How does a binder grip a helix whose exposed face is mostly charged? The target, a response regulatory domain-containing protein from Nostocales, presents three glutamates beside a lysine and a leucine, with an arginine just beyond. Covering such groups strips away their water, a cost that salt bridges, hydrogen bonds and packing must repay.

Target sequence: MKYKNLEKAKAIIADNEGNNQLCLTFALEQEGWEVSQVQEGQETIEKVLEWRPDLLILDYHMLELTKVDISQLLPLHGIKPAVLLISSDSDLEKIASCFAIAYYLYKPFDIAEFLKTINSAYENYLNWRRYSQAVCQ

Starting nanobody: DVQLVESGGGVVQPGGSLRLSCVASGYTVSRLFVGWYRQAPGKEREKVAHITSRGETGYADSAKGRFTISRDESKNTVYLQMNSLRPEDTAAYYCRAFNSDTTKAYWGQGTLVTVSS

This is the structural model for those sequences.
């Protein structure tokens, strides 16, 4: 009998740096996330649309390679994951603002900082999800 | 491995119609994300339409209202119906499949569409 509802929250890490992906994947799996790694911008969009993650960790370089405004595309499909933007680019705050992304981290960052930011992004996502479900009834 | 074979391209006059076919083998097409892409000479490849494994569709602005993507599971085939064709639709059209379980993508070899009088 499968009444234990143990569905893990789902996260995509979209970053073309393999070592960075491994470290972040390990950290998220220890926190109970089901994690998928993606290394190309086009596959990131396809994976998001197919897998419908709760969390998207997106390297800015990968965002540029998508040539797609994620803030416009995903809502059209009813998909609004928590988003964390990461980059070593000194303009990251401006970039995040341009894409209406509230959560971002400058590389390099340590795992504690990463998990704290993820927790904030995910809590905000859960609050919006509950609100949205209540007003649509 | 997934293999994709496109067909249905050709030469057609403006205002005409064509139906492109993408036959998949090696995997059930209803478990794949499938998209149609095109590349005109000297231009970057661009998405035209997609269909998710759940049957949800999306279209580029240039294709909305004129093109329809659909799937026939019994033939393991995805179609692109192209109506009201214009000269700017002239391109090589490619089928792309993405397997979300393996995070692998596959391209077909393409089929040529020429719209000219």
């Amino acid at each position: 009998m499968k009444y234990k509802n143990l569905e893990k929250a789902k996260a995509i890490i979209a970053d073309n740096e393999g070592n960075n992906q491994l470290c972040l994947t390990f950290a998220l799996e220890q926190e109970g996330w089901e994690v998928s790694q993606v290394q190309e911008g086009q596959e990131t969009i396809e994976k998001v649309l197919e897998w419908r993650p709760d969390l998207l960790i997106l390297d800015y370089h990968m965002l540029e390679l998508t040539k797609v405004d994620i803030s416009q595309l995903l809502p059209l499909h009813g998909i609004k994951p928590a988003v964390l933007l990461i980059s070593s680019d000194s303009d990251l705050e401006k970039i995040a603002s341009c894409f209406a992304i509230a959560y971002y981290l400058y590389k390099p960052f340590d795992i504690a900082e990463f998990l704290k930011t993820i927790n904030s992004a995910y809590e905000n996502y859960l609050n919006w999800r509950r609100y949205s479900q209540a007003v649509c009834q | 491995d997934v293999q994709l074979v496109e067909s249905g391209g050709g030469v057609v006059q403006p205002g005409g119609s064509l139906r492109l076919s993408c036959v998949a083998s090696g995997y059930t097409v209803s478990r794949l994300f499938v998209g149609w892409y095109r590349q005109a000479p000297g231009k970057e490849r661009e998405k035209v339409a997609h269909i998710t494994s759940r049957g949800e569709t999306g279209y580029a602005d240039s294709a909305k209202g004129r093109f329809t993507i659909s799937r026939d599971e019994s033939k393991n085939t995805v179609y692109l119906q192209m109506n009201s064709l214009r000269p700017e639709d002239t391109a090589a059209y490619y089928c792309r499949a993405f397997n979300s379980d393996t995070t692998k993508a596959y391209w077909g070899q393409g089929t040529l569409v020429t719209v000219s009088s």

Every structure and binding outcome here comes from computational prediction, and none from measurement. Residues are numbered sequentially along each chain, not by an antibody scheme, and all edits are to the binder.

## Design 1

Q: Binder S100, in CDR3, lies against target K47 and E50. What does S100P do to the starting design?

A: Predicted binding is reduced. Serine hydrogen-bonds to target K47 through both backbone and side chain. Proline keeps the backbone bond and the packing against target E50, but has no hydroxyl. That loss probably matters, even though binder R96 gains a salt bridge to target E43. The starting design stays.

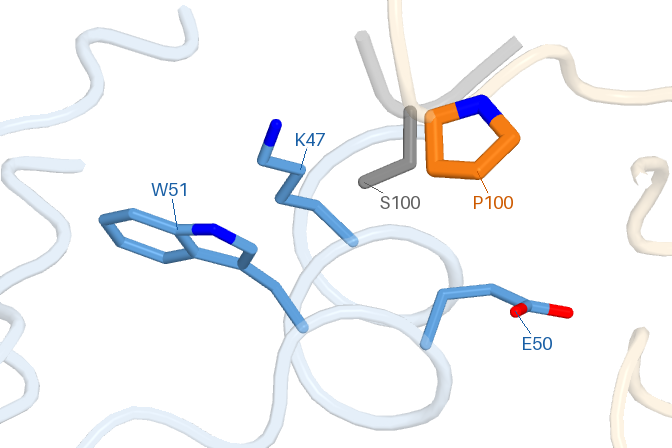
S100P beside target K47, E50 and W51, with the old side chain gray, the new one orange and target residues blue. Dashes in these pictures mark polar contacts in a single prediction; the discussion ignores those that don't recur across predictions.

## Design 2

Q: How does T52K+F98Y, spanning CDR2 and CDR3, fare?

A: The pair is predicted to be very damaging and is dropped. Binder T52 only grazes target E50, while F98 rests on target E43, E46 and K47. The variant cannot be placed reliably, so its contacts are unknown. A buried tyrosine hydroxyl or a crowded lysine could be responsible.

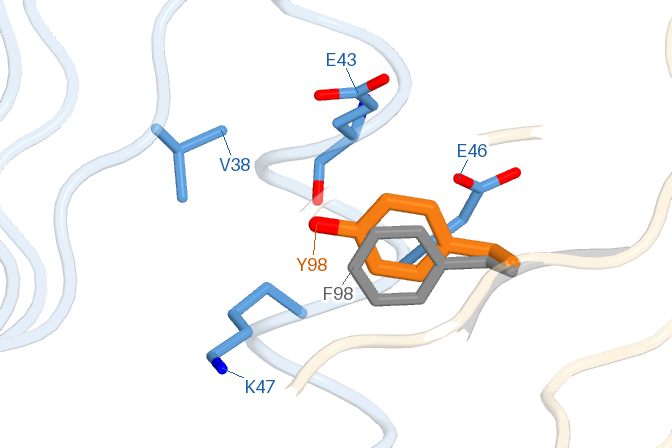
F98Y overlaid on the earlier pose, with target V38, E43, E46 and K47.

## Design 3

Q: What follows from S53K+R54T in CDR2?

A: Predicted affinity is far lower, and neither edit is kept. Binder S53 hydrogen-bonds to target E50 through backbone and side chain, and binder R54 bonds to the backbone of target L49 and E50. Adding lysine near a glutamate and removing a like charge near target R52 sound attractive, yet no dependable pose emerges. The original hydrogen bonds may matter more than simple charge matching.

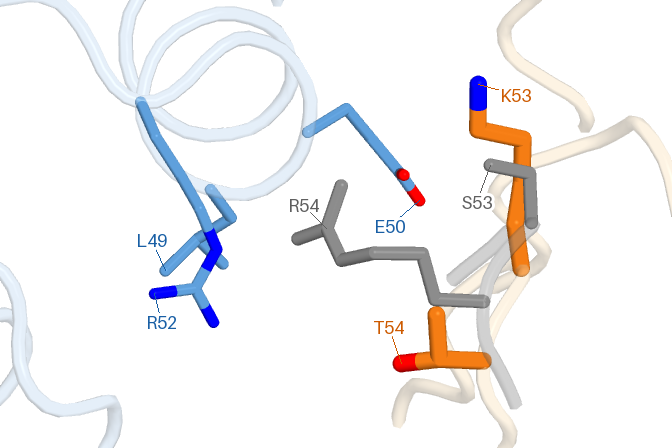
S53K+R54T near target L49, E50 and R52.

## Design 4

Q: Binder F33, in CDR1, covers target E46, L49 and E50. What is the effect of F33L?

A: Predicted binding is improved, making this the best design so far. Leucine covers the same three residues. Elsewhere, binder R96 gains a salt bridge to target E43 and binder T103 meets target V38, while S100 loses its side-chain bond to target K47. The smaller side chain may let the binder settle differently against the helix.

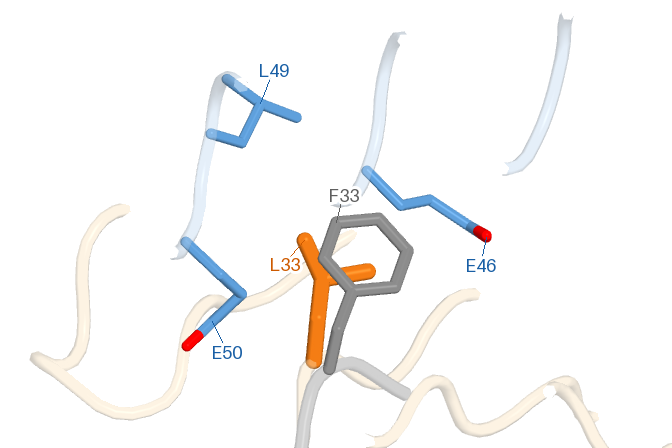
F33L against target E46, L49 and E50.

## Design 5

Q: With L33 in place, what comes of T57I+T103N, in CDR2 and CDR3?

A: The pair is computed to be favorable, and both edits carry forward. Binder position 57 has no steady target contact before or after. At 103, packing against target V38 gives way to hydrogen bonds with target S36, K47 and the Q37 backbone, plus packing against K47. Binder S100 also regains its bond to that lysine. An amide both donates and accepts hydrogen bonds, which plausibly suits this polar spot, though the two edits are not tested separately.

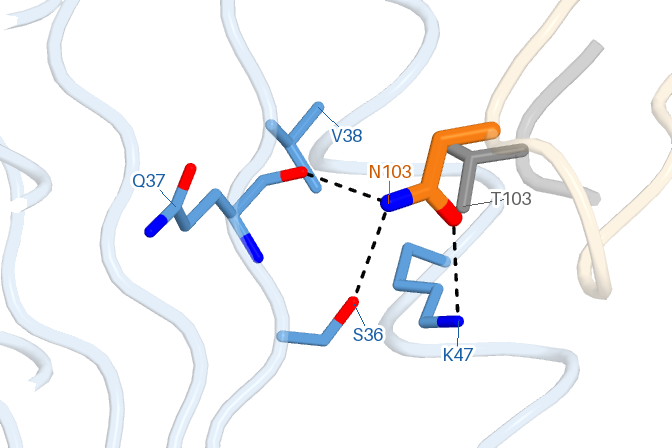
T103N with target S36, Q37, V38 and K47.

## Design 6

Q: G58L adds a side chain in CDR2. How does the prediction respond?

A: Predicted affinity is higher, and L58 joins the best design so far. Glycine makes no lasting contact, whereas leucine reaches target L73, L76 and H77. Burying this largely nonpolar patch likely outweighs the lost packing between binder H50 and target L49.

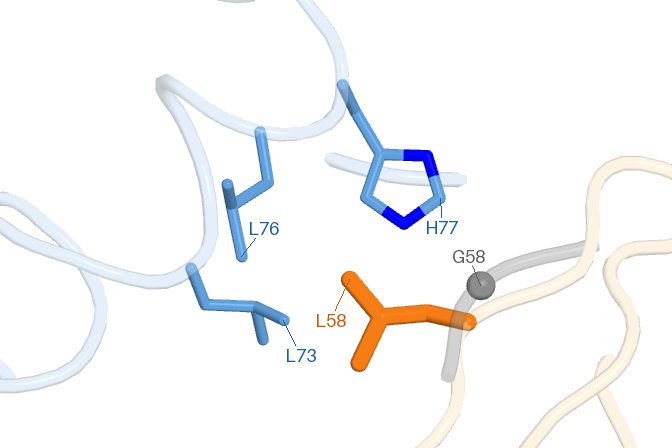
G58L beside target L73, L76 and H77.

## Design 7

Q: What happens when H50S+L58S puts two serines in CDR2?

A: The pair is predicted to impair binding and is set aside. Binder H50 packs against and hydrogen-bonds to target H77, but S50 holds no steady contact. Binder S58 merely brushes H77, giving up leucine's hold on the patch. Serine seems too short at both places, though the cost cannot be divided between them.

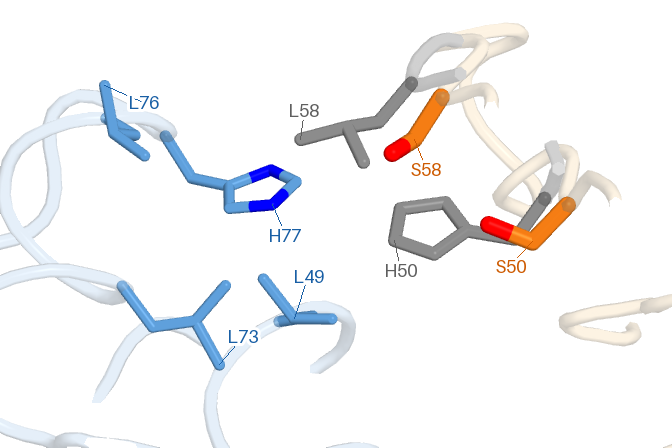
H50S+L58S with target L49, L73, L76 and H77.

## Design 8

Q: Binder E56, in CDR2, forms a salt bridge with target R52. What does E56D do?

A: Predicted binding is essentially unchanged, so E56 stays. Aspartate is one carbon shorter but keeps the salt bridge, which may explain the tolerance. Binder R54 loses its bond to the backbone of target L49 at no evident cost.

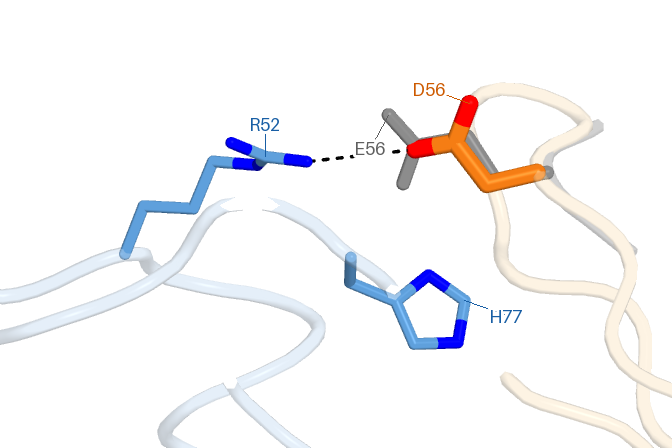
E56D near target R52 and H77.

## Design 9

Q: L33R+S53D adds a positive charge to CDR1 and a negative one to CDR2. What is the result?

A: It is computed to be highly unfavorable and is discarded. Binder L33 lies on target E46, L49 and E50, and S53 bonds to that same E50; their replacements yield no trustworthy pose. Aspartate may repel the glutamate, and arginine may be too long and polar for leucine's place.

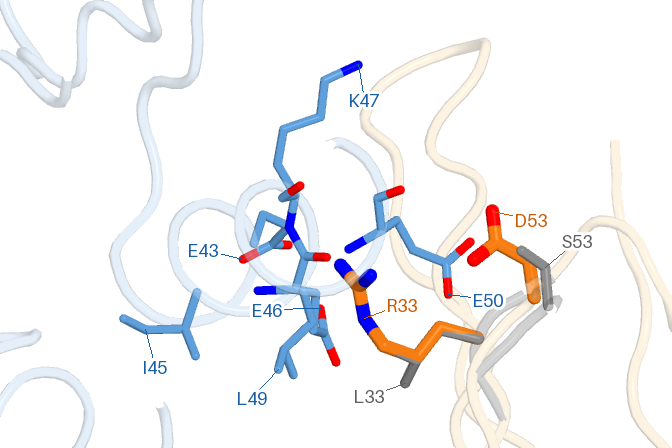
L33R+S53D overlaid on the earlier pose, with target residues including E46, L49 and E50.

## Design 10

Q: How does E56L, a nonpolar replacement in CDR2, compare with the best design so far?

A: Predicted affinity is lower, and E56 is retained. The salt bridge disappears, leaving leucine only glancing contact with target R52 and H77. Binder R54 loses its bond to the target L49 backbone, and binder L58 slips off target L76. Since aspartate is tolerated despite the same R54 loss, negative charge appears to be what counts here.

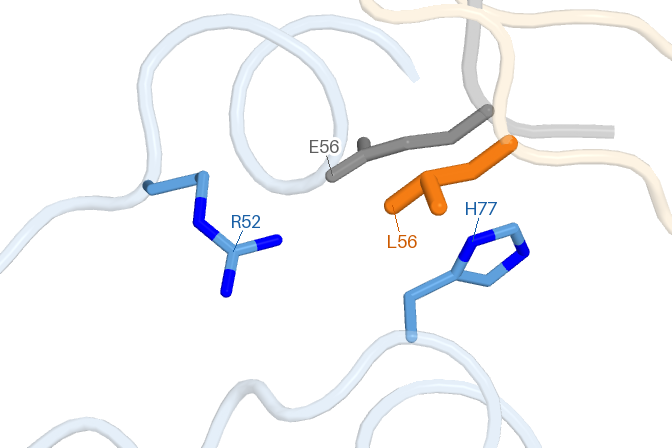
E56L near target R52 and H77.

## Design 11

Q: What is expected of S53Y+R96N, in CDR2 and CDR3?

A: Predicted binding is sharply reduced, and both edits are dropped. Binder S53 bonds to target E50, while R96 pairs with target E43 and E46 and lies against Q42. No reliable complex is modelled for the variant. Asparagine cannot form those salt bridges and tyrosine may not fit serine's space, so either could contribute.

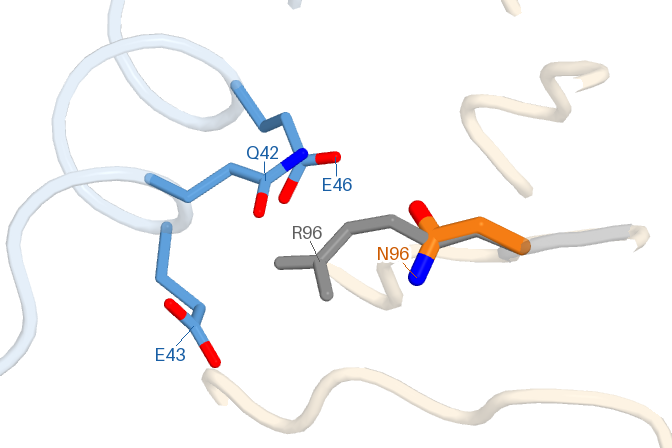
R96N overlaid on the earlier pose, with target Q42, E43 and E46.

## Design 12

Q: S100I places a branched hydrocarbon in CDR3. How does it fare?

A: The edit is computed to be unfavorable, so S100 remains. Like proline, isoleucine keeps the backbone bond to target K47 and the packing against target E50 but loses the side-chain bond. Two different replacements sharing one loss suggest that the hydroxyl is useful.

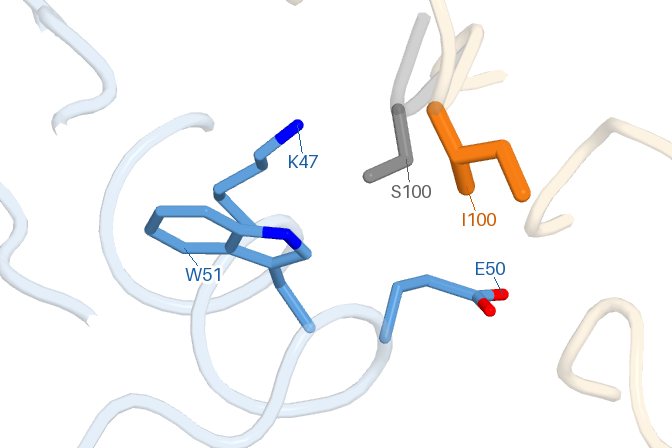
S100I beside target K47, E50 and W51.

## Design 13

Q: What does N103G do in CDR3?

A: It is predicted to impair binding and is not kept. Asparagine's bonds to target S36, Q37 and K47 vanish, and glycine only skims target E43. Binder S100 also loses its side-chain bond to K47. New packing between binder H50 and target L73 apparently cannot make up for this polar network.

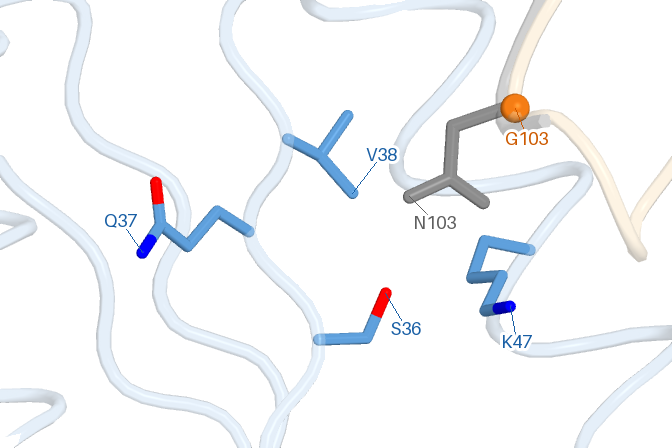
N103G with target S36, Q37, V38 and K47.

## Design 14

Q: And N103W, a large aromatic at the same position?

A: Predicted affinity is far lower, so N103 stays. The variant has no credible pose from which to read contacts. Tryptophan cannot reproduce the amide's bonds, and its larger penalty than glycine suggests that it also crowds the space between the target's strand and helix.

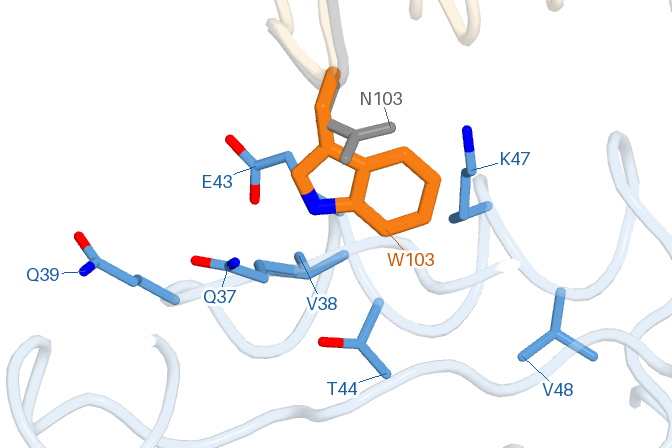
N103W overlaid on the earlier pose, with target residues including Q37, V38, E43 and K47.

## Design 15

Q: What is the effect of R96S alone, in CDR3?

A: It is predicted to be severely damaging and is rejected. No convincing pose remains. Short, neutral serine cannot replace arginine's salt bridges to target E43 and E46 or its long packing surface. This single edit points to binder R96 as an anchor.

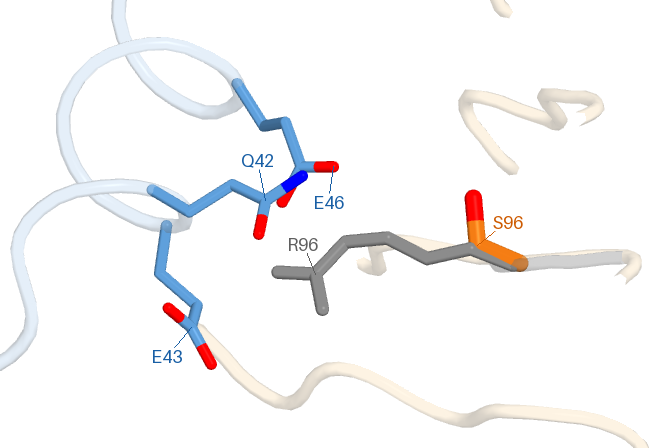
R96S overlaid on the earlier pose, with target Q42, E43 and E46.

## Design 16

Q: R96E offers a longer side chain than serine, with a negative charge. What happens?

A: Predicted binding is again greatly reduced, and R96 stays. The binder cannot be positioned with confidence, but in the earlier pose glutamate would face target E43 and E46 and probably repel them. Since serine also fares badly, losing arginine may be explanation enough.

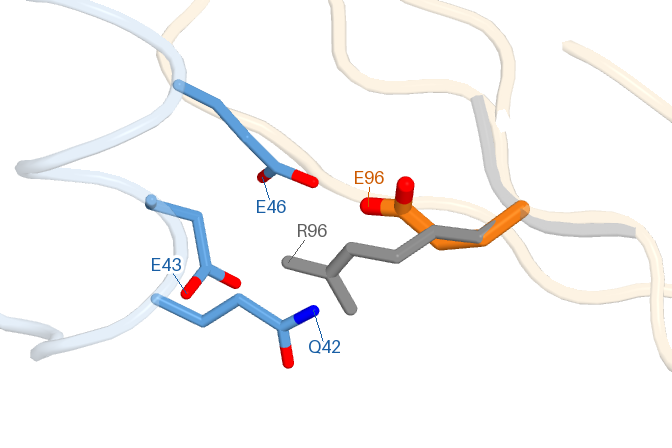
R96E overlaid on the earlier pose, with target Q42, E43 and E46.

## Design 17

Q: How does R54T+F98L, in CDR2 and CDR3, turn out?

A: The pair is computed to be strongly unfavorable and is dropped. Binder R54 bonds to the target backbone at L49 and E50, and binder F98 spans target E43, E46, K47 and E50. The variant gives no dependable pose. Threonine may fall short of that backbone, and leucine may cover less of the helix. Neither position is ever edited alone, so the cause remains open.

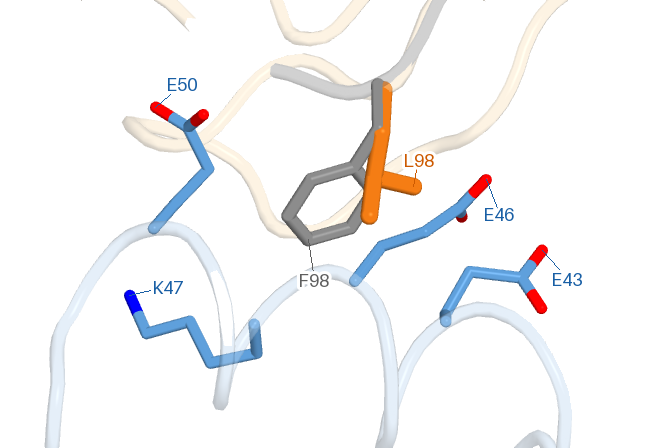
F98L overlaid on the earlier pose, with target E43, E46, K47 and E50.

## What the target wants

The best design overall carries F33L+T57I+G58L+T103N. Its predicted binding is greatly improved over the start, and its interface is modelled with confidence.

Final sequence: DVQLVESGGGVVQPGGSLRLSCVASGYTVSRLLVGWYRQAPGKEREKVAHITSRGEILYADSAKGRFTISRDESKNTVYLQMNSLRPEDTAAYYCRAFNSDTNKAYWGQGTLVTVSS

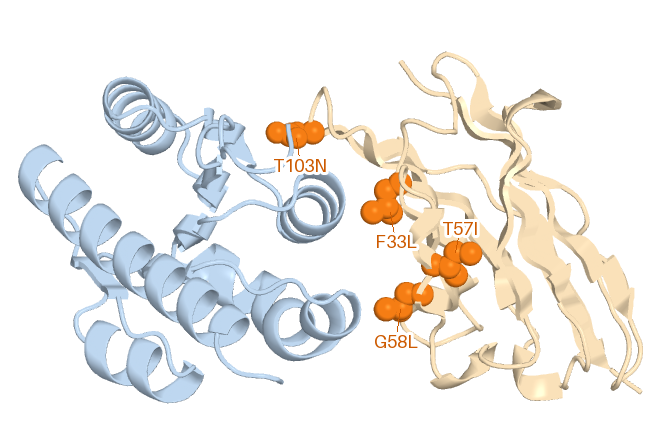
The final complex, with the target pale blue, the binder pale orange and side chains that differ from the start as orange spheres.

The predictions favor arginine at binder position 96, facing target E43 and E46, and compact hydrogen-bonding side chains around target K47: serine at 100 and asparagine at 103. They prefer leucine to phenylalanine at 33, and favor leucine at 58 for the patch of target L73, L76 and H77. Either acidic residue serves at 56, opposite target R52. Binder H50, S53, R54 and F98 also appear worth keeping, though that evidence comes only from paired edits.

The predictions disfavor serine or an acid at binder position 96, loss of the hydroxyl at 100, loss of the charge at 56, and either great bulk or no side chain at 103.